Designing a minibinder against a PrcB family protein

How can a small helical protein hold a surface that mixes short strands with exposed loops, and nonpolar patches with charged side chains? It has to cover the greasy parts while finding partners for the polar groups it takes away from water. That is the problem posed by this site on a protease complex subunit PrcB family protein from Burkholderiales.

The target sequence, possibly one domain of the protein: MTNLRLALGVCASLLLAACQAQQPQSASAPLELETLHRSAQCGTAAASLLGVPDQASLDSVLNAGMLGATRTVTVDFAQRSVFRLSMGQQPTAGASLAITSLSVDSTHRRMTVNAVWKLPEPGSMQATVVTRPCVVFSVLRGDYRSARVIDSQQQQRLLVDLSAMAR

The starting binder, 79 residues long: DSEEAREELKRLVKEARELAVKHFDDLENVVEPFAGFDEDDEFSQIDLLQFLYMILAPAGRPEFDEIVEEARRFLERHQ

This is the structural model for those sequences.
């Protein structure tokens, strides 16, 4: 009765192969970040992630509301895309924003921005100054359809459509 | 621009930052030099001094009065 032993061996092998069919590896890959500017006074009134499409726009962002000195940060927009991340208007000076890492899911053309999105604790001693924290950064130029901003506690702070800048 | 103005700006920023950080929470990482910042870059230092002025001027503490007035005069000269 040799056929019965062979049949059982084949079934066991097929079951093991089927059990190894795991979820595919993530398509997300790291994206090199270059931070161009970080300030408590460079953001928009509402939380946002906005493209900065050219050198004139970048110069405007960096010099808005500033004293008469001119600052220039030159970017090769043929090679790099520039964004301004804003946490929105804040009632105190202790709120802050920084970017720790970026990644991209090339299948969905989605950028993930990992940020430290710090709000002061209740009861802390804060300077009562209206602020608009921002980070201006560049990444390799790409066809980003959307972006999400994730804080250090894994909460999604923003989900934005970038399709007007895709191309 | 004169070396004296650059040294005055560095002093004002240093003194104002020390007072702000001493008297308010959460400022150590907010009022440090910005990313991409060169300490000798007048633009970045003037912006930081303006921000420190906004923190200190309305606080109403007598120990701030001298630095607040010095910062105000400096910022007016460089607009």
């Amino acid at each position: 009765m040799t056929n019965l032993r062979l049949a059982l061996g084949v079934c066991a092998s097929l079951l093991l192969a089927a059990c190894q069919a795991q979820q595919p590896q993530s398509a997300s890959a790291p994206l090199e970040l270059e931070t161009l500017h970080r300030s408590a006074q460079c953001g928009t009134a509402a939380a946002s992630l906005l493209g900065v499409p050219d050198q004139a726009s970048l110069d405007s962002v960096l010099n808005a509301g500033m004293l008469g000195a001119t600052r220039t940060v030159t970017v090769d927009f043929a090679q790099r895309s520039v964004f301004r991340l804003s946490m929105g208007q804040q009632p105190t000076a202790g709120a802050s924003l920084a970017i720790t890492s970026l990644s991209v899911d090339s299948t969905h053309r989605r950028m993930t921005v990992n940020a430290v999105w710090k709000l002061p604790e209740p009861g802390s001693m804060q300077a009562t100054v209206v602020t608009r924290p921002c980070v201006v950064f560049s990444v390799l130029r790409g066809d980003y359809r959307s972006a999400r901003v994730i804080d250090s506690q894994q909460q999604q702070r923003l989900l934005v459509d970038l399709s007007a800048m895709a191309r | 621009d004169s070396e004296e103005a650059r040294e005055e700006l560095k002093r004002l920023v240093k003194e104002a930052r020390e007072l702000a950080v001493k008297h308010f929470d959460d400022l150590e990482n907010v009022v440090e030099p910005f990313a991409g910042f060169d300490e000798d870059d007048e633009f970045s230092q003037i912006d930081l001094l303006q921000f420190l002025y906004m923190i200190l001027a309305p606080a109403g503490r007598p120990e701030f009065d001298e630095i607040v007035e010095e910062a105000r005069r400096f910022l007016e000269r460089h607009q």

All structures and binding effects here are computational predictions, not laboratory measurements. Each design is built on, and compared with, the best one so far, called the reference.

Design 1. In the binder's third helix, Phe43 rests against target Ala69 and Arg71, while Leu75 in the fourth grazes target Leu67. How would binding shift with F43N and L75I? Prediction: it would likely weaken. Asn43 hydrogen bonds to the backbone of target Thr70 and Ile75 meets Leu67, but binder Ile46 loses that leucine. One hydrogen bond may be poor payment for an aromatic ring, although either substitution could be responsible.

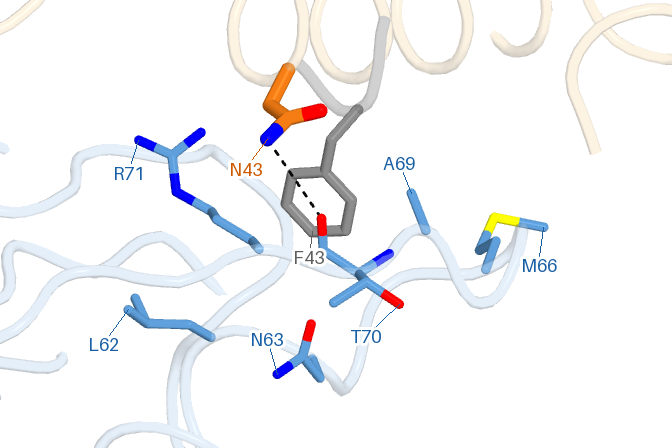
F43N near target Met66, Ala69, Thr70 and Arg71, with the old side chain gray, the new one orange and target residues blue. The close-ups each come from a single predicted structure, whose polar contacts are dashed; the discussion ignores those that don't recur across predictions.

Design 2. Binder Pro58 lies in a loop and has no lasting contact with the target. With P58N, would the binder hold on more firmly? Prediction: no, far less firmly. The complex cannot be modelled with confidence, so contacts offer no explanation. Proline restricts the backbone, and may be keeping this loop in shape.

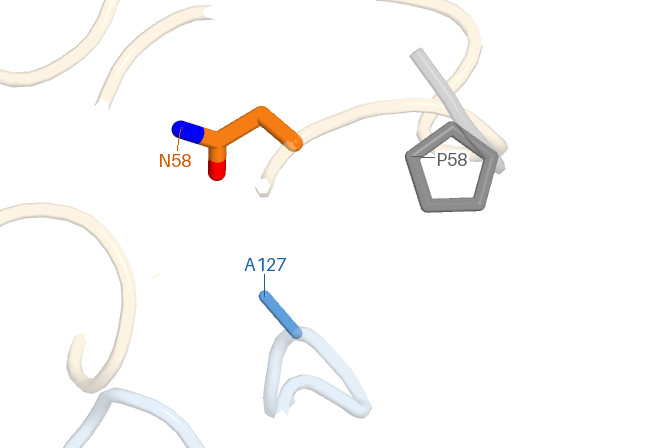
P58N near target Ala127, with the variant overlaid on the reference pose.

Design 3. Phe34, in the binder's second helix, lies against target Arg38 and Ser39. Could F34Y weaken the interaction? Prediction: unlikely; it should strengthen it. Tyr34 keeps the Arg38 contact, binder Phe43 gains target His37, and binder Gln50 bonds to the backbone of target Gly65, though Ile46 leaves Leu67. A ring with a hydroxyl plausibly suits this polar strand, but the new contacts arise elsewhere, suggesting a small change in seating. F34Y enters the reference.

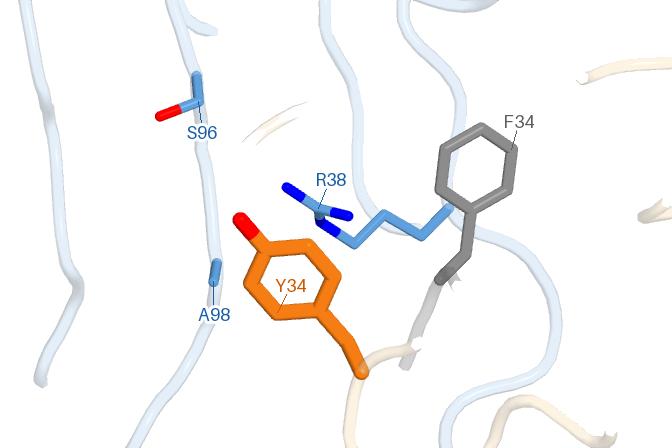
F34Y near target Arg38 and Ser96, with the old binder overlaid on the new pose.

Design 4. Asp41, in a binder loop, forms a salt bridge with target Arg71. What would D41Q do to binding? Prediction: it would probably weaken it greatly. Gln41 finds no stable partner, binder Asp25 and Asp26 lose hydrogen bonds to target Gln126, and Phe43 loses target Met66. A neutral amide cannot replace the charge pair, which may help position the whole binder.

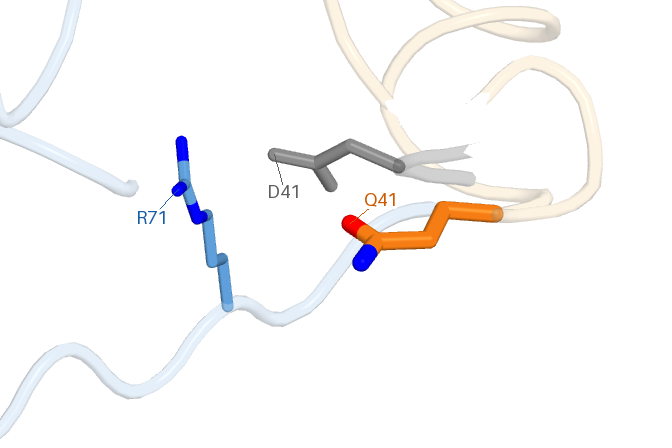
D41Q beside target Arg71.

Design 5. In the binder's second helix, Asn29 bonds through its backbone to target Arg38, and Pro33 makes no regular contact. Would N29D with P33M give a firmer hold? Prediction: yes, firmer. Asp29 forms a salt bridge with target Lys118. Met33 nestles against target Ser39, Ser96 and Pro133, and its backbone bonds to Arg38. These gains seem to outweigh the packing lost by binder Tyr34 and Phe51, and removing a proline may also steady the helix. Neither substitution can be credited alone, and both are carried forward.

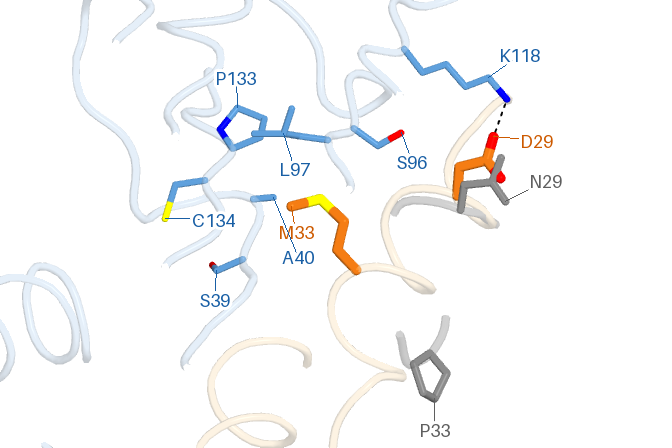
P33M and N29D near target Ser39, Ser96, Lys118 and Pro133, with the old binder overlaid on the new pose.

Design 6. Binder loop residue Asp26 touches target Gly94 and Pro120 and hydrogen bonds to Gln126. Could D26N loosen the complex? Prediction: unlikely; binding should stay similar. Asn26 preserves all three contacts, so size and hydrogen bonding appear to matter more here than charge. The reference keeps Asp26.

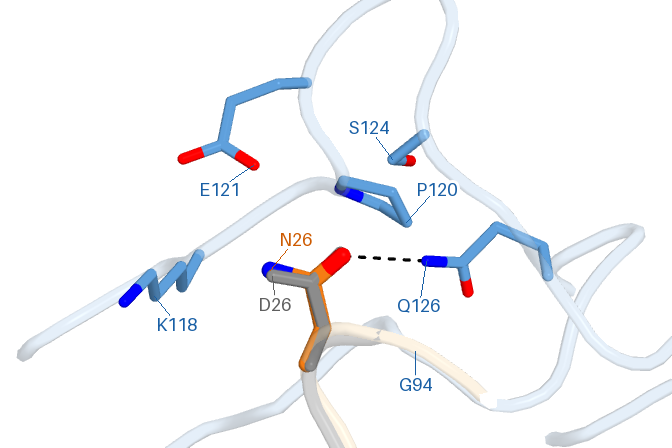
D26N among target Gly94, Lys118, Pro120 and Gln126.

Design 7. Next door, binder Asp25 lies along target Ser124 and Met125. Its side chain bonds to the Met125 backbone, and its own backbone bonds to Met125 and Gln126. How would binding respond to D25K? Prediction: it would likely weaken sharply. Lys25 retains the bonds made by its backbone but loses the packing and the side-chain bond. A short carboxylate can accept a hydrogen bond from a backbone NH, which lysine's amine cannot do.

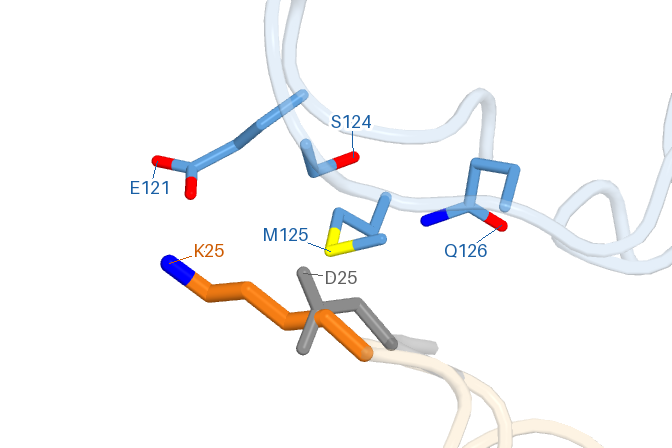
D25K near target Glu121, Ser124, Met125 and Gln126.

Design 8. In the binder's second helix, Val30 touches target Gly94, and Phe37 covers target Leu36 and His37. Given V30I and F37N, would the grip be firmer? Prediction: no, less firm. Ile30 contacts target Ala40 instead, and Asn37 bonds to the Arg38 backbone. Binder Met33 and Asp25 lose their backbone bonds to Arg38 and Gln126, respectively. Added bulk at one position and a missing ring at the other could each contribute.

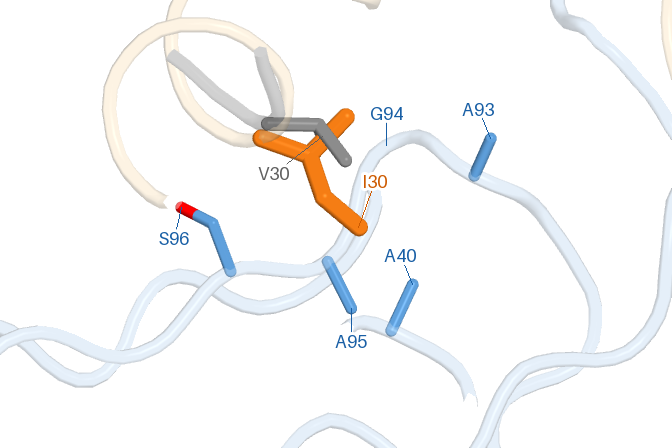
V30I near target Ala40, Gly94 and Ser96.

Design 9. Binder loop residue Phe24 leans on target Met125, Gln126 and Ala127, while Phe43 now spans target His37, Met66, Ala69, Thr70 and Arg71. Could F24L with F43R weaken the interaction? Prediction: yes, probably by a lot. Leu24 misses Ala127, Arg43 misses His37 and Ala69, and binder Ser44 and Asp47 lose hydrogen bonds to Arg71 and Ser39. Placing a positive charge beside Arg71 may be costly, but this design cannot separate that from the loss of two rings.

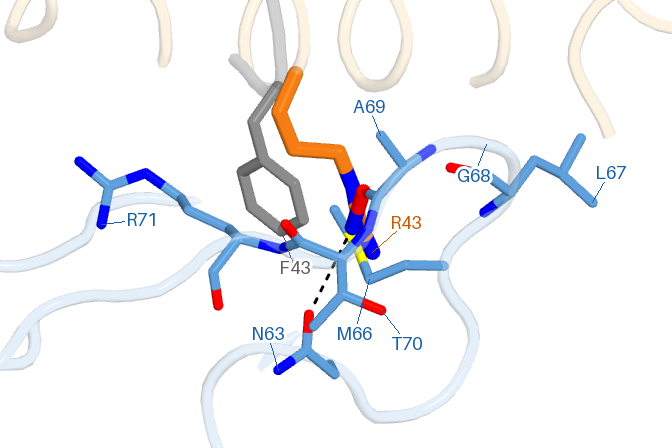
F43R near target Met66, Ala69, Thr70 and Arg71.

Design 10. Binder Phe24 sits on target Met125 through Ala127, and Glu32 in the second helix only brushes target Arg38. How would binding shift with F24W and E32W? Prediction: it would likely become much weaker. No reliable binding arrangement emerges. Either bulky indole might crowd the interface, but there are no trustworthy contacts to check this against.

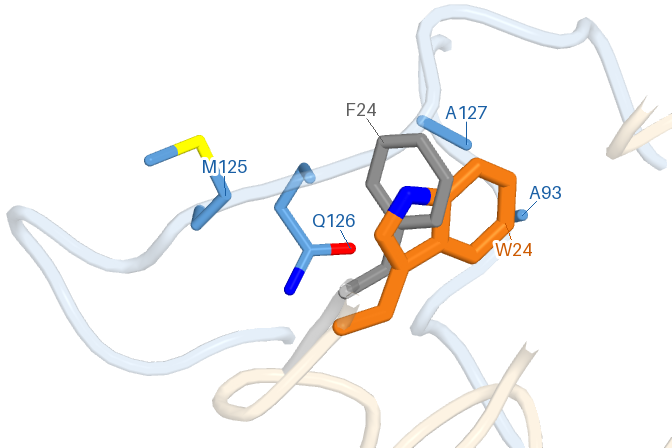
F24W near target Met125, Gln126 and Ala127, with the variant overlaid on the reference pose.

Design 11. Gly36, in the binder's second helix, just reaches target Arg38. Would G36A make the binder hold more firmly? Prediction: no, about as firmly as before. Ala36 has no persistent target contact, and binder Ile46 slips off target Ala69. Alanine generally favors a helix more than glycine does, but no benefit shows here, and Gly36 stays.

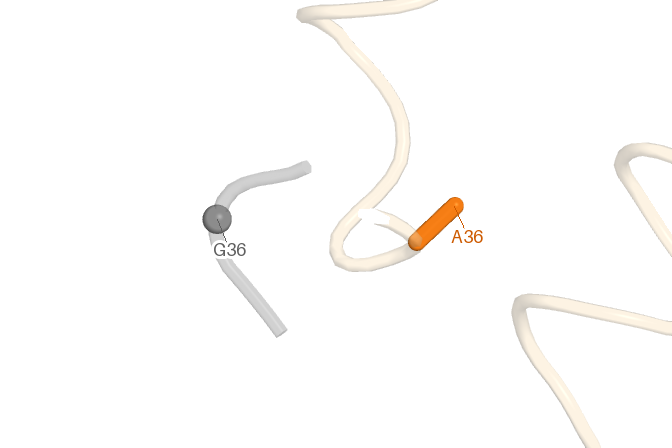
G36A, with the old binder overlaid on the new pose and no target residue close enough to draw.

Design 12. Binder Met33 fits against target Ser39, Ser96 and Pro133, and Phe43 covers His37 and the loop around Ala69. Could M33E with F43G weaken binding? Prediction: yes, it likely weakens it severely. Glu33 touches only Arg38, without a salt bridge, and Gly43 scarcely reaches Met66 and Arg71. Two nonpolar contact patches are given up together, which probably explains the drop without telling us their shares.

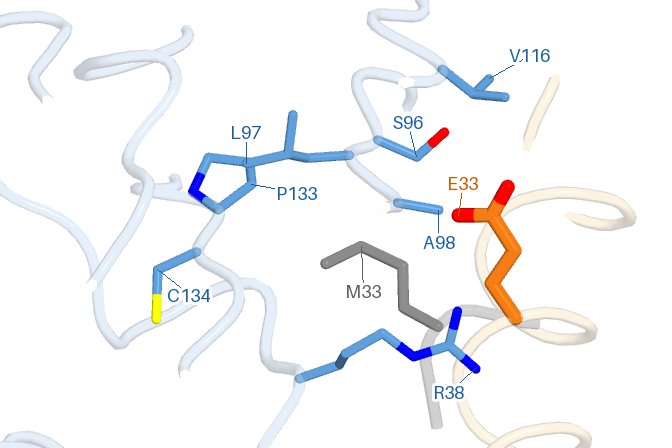
M33E near target Arg38, Ser96, Leu97 and Pro133.

Design 13. Return to binder Asp25, whose side chain bonds to the backbone of target Met125. What would D25Q do? Prediction: binding would likely weaken, though less than with lysine. Gln25 keeps the Ser124 contact and the backbone pairing with Met125, but loses the side-chain bond and the bond to Gln126. Both replacements are longer and lack the negative charge, suggesting that aspartate's reach, charge or both suit this loop.

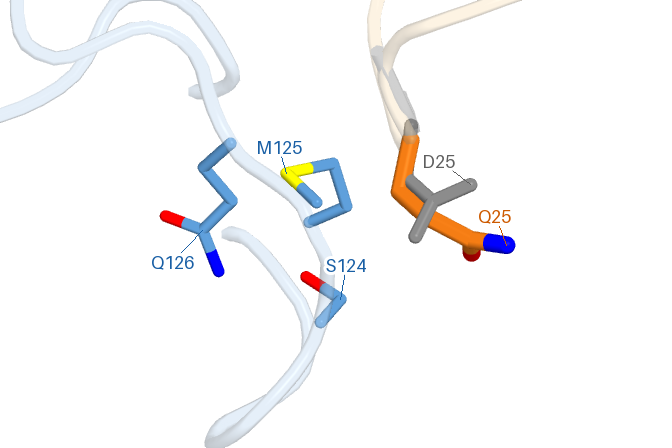
D25Q beside target Ser124, Met125 and Gln126.

Design 14. Binder Phe24 lies over target Met125, Gln126 and Ala127. With F24L alone, would the hold be firmer? Prediction: no, much less firm. Leu24 touches the same three residues, so the contacts do not explain the loss; perhaps a flat ring fits this surface more closely. This substitution alone could account for design 9, leaving the effect of F43R unresolved.

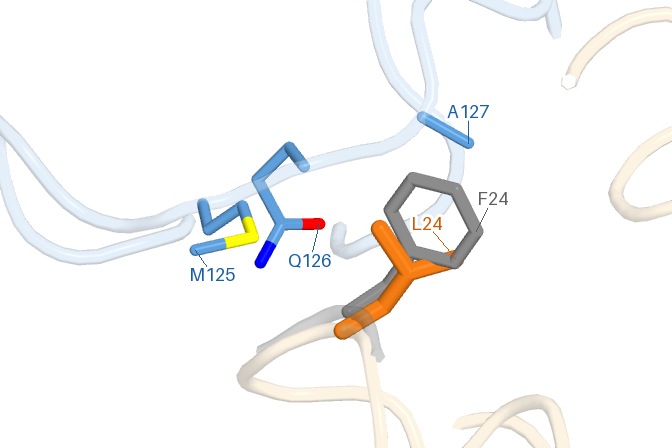
F24L beside target Met125, Gln126 and Ala127.

Design 15. Binder Val30 rests on target Gly94. Could V30I by itself weaken the interaction? Prediction: yes, and probably greatly. Ile30 meets target Ala40 and Ser96 instead, while binder Asp25 and Asp26 lose their bonds to Gln126. One extra carbon seems enough to disturb a close fit. The milder loss in design 8 therefore cannot simply be blamed on F37N.

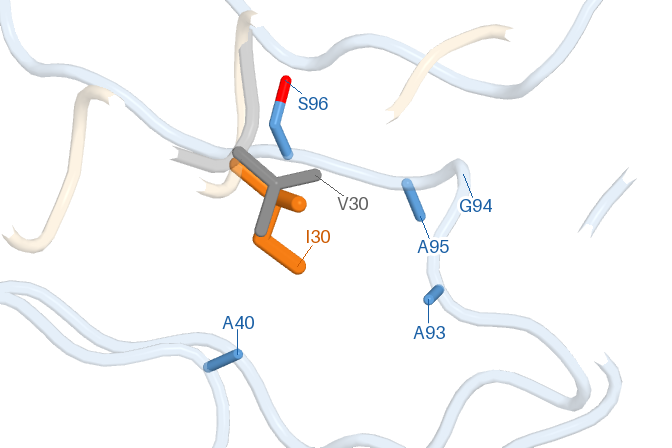
V30I among target Ala40, Ala93, Gly94 and Ser96.

Design 16. Ala35, in the binder's second helix, has only a glancing contact with target Arg38. How would binding shift with A35E? Prediction: it would probably strengthen. Glu35 makes no consistent target contact and binder Ile46 loses Ala69, so the contacts do not account for the gain. Longer-range attraction to the target's arginines is one possibility. A35E is retained.

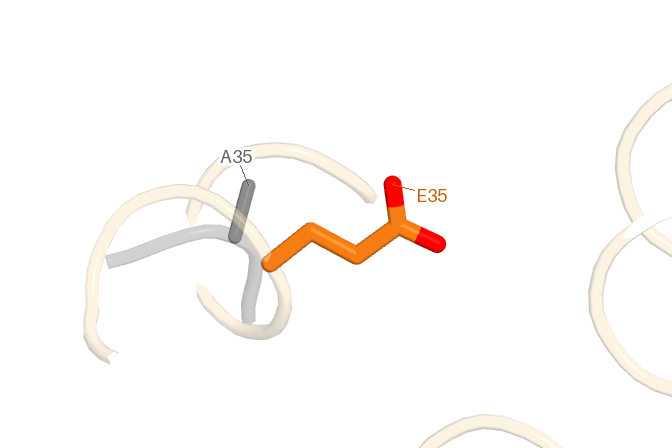
A35E, with no target residue close enough to draw.

The best design overall is design 16, which carries N29D, P33M, F34Y and A35E. It is predicted to bind far better than the starting binder, with a confidently modelled interface.

Its sequence: DSEEAREELKRLVKEARELAVKHFDDLEDVVEMYEGFDEDDEFSQIDLLQFLYMILAPAGRPEFDEIVEEARRFLERHQ

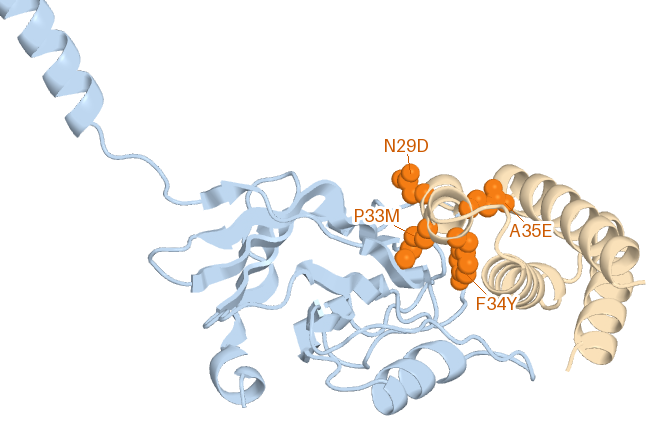
The final complex, with the target pale blue, the binder pale orange and side chains that differ from the start as orange spheres.

So what does this target want? The predictions favor a binder that meets the target's Ser124 to Ala127 loop with phenylalanine at 24 and aspartate at 25, followed by aspartate or asparagine at 26. They favor acidic partners for target Lys118 and Arg71, supplied by binder Asp29 and Asp41. Along the second helix they favor a compact Val30, Met33 against target Ser96 and Pro133, and Tyr34, which in the final model hydrogen bonds to target Ser39 and the Ala40 backbone. Glu35 is preferred without a direct contact.

Binder Phe37 and Phe43 provide broad aromatic packing, although neither is tested alone. In the third helix, the untested Asp47 and Gln50 add hydrogen bonds, while Phe51, Met54 and Ile55 cover target Ala40, Ala93, Ala127 and Val129. The predictions argue against leucine at 24, longer side chains at 25 or 30, neutralizing Asp41, and replacing Pro58 with asparagine, even though that proline makes no lasting contact with the target.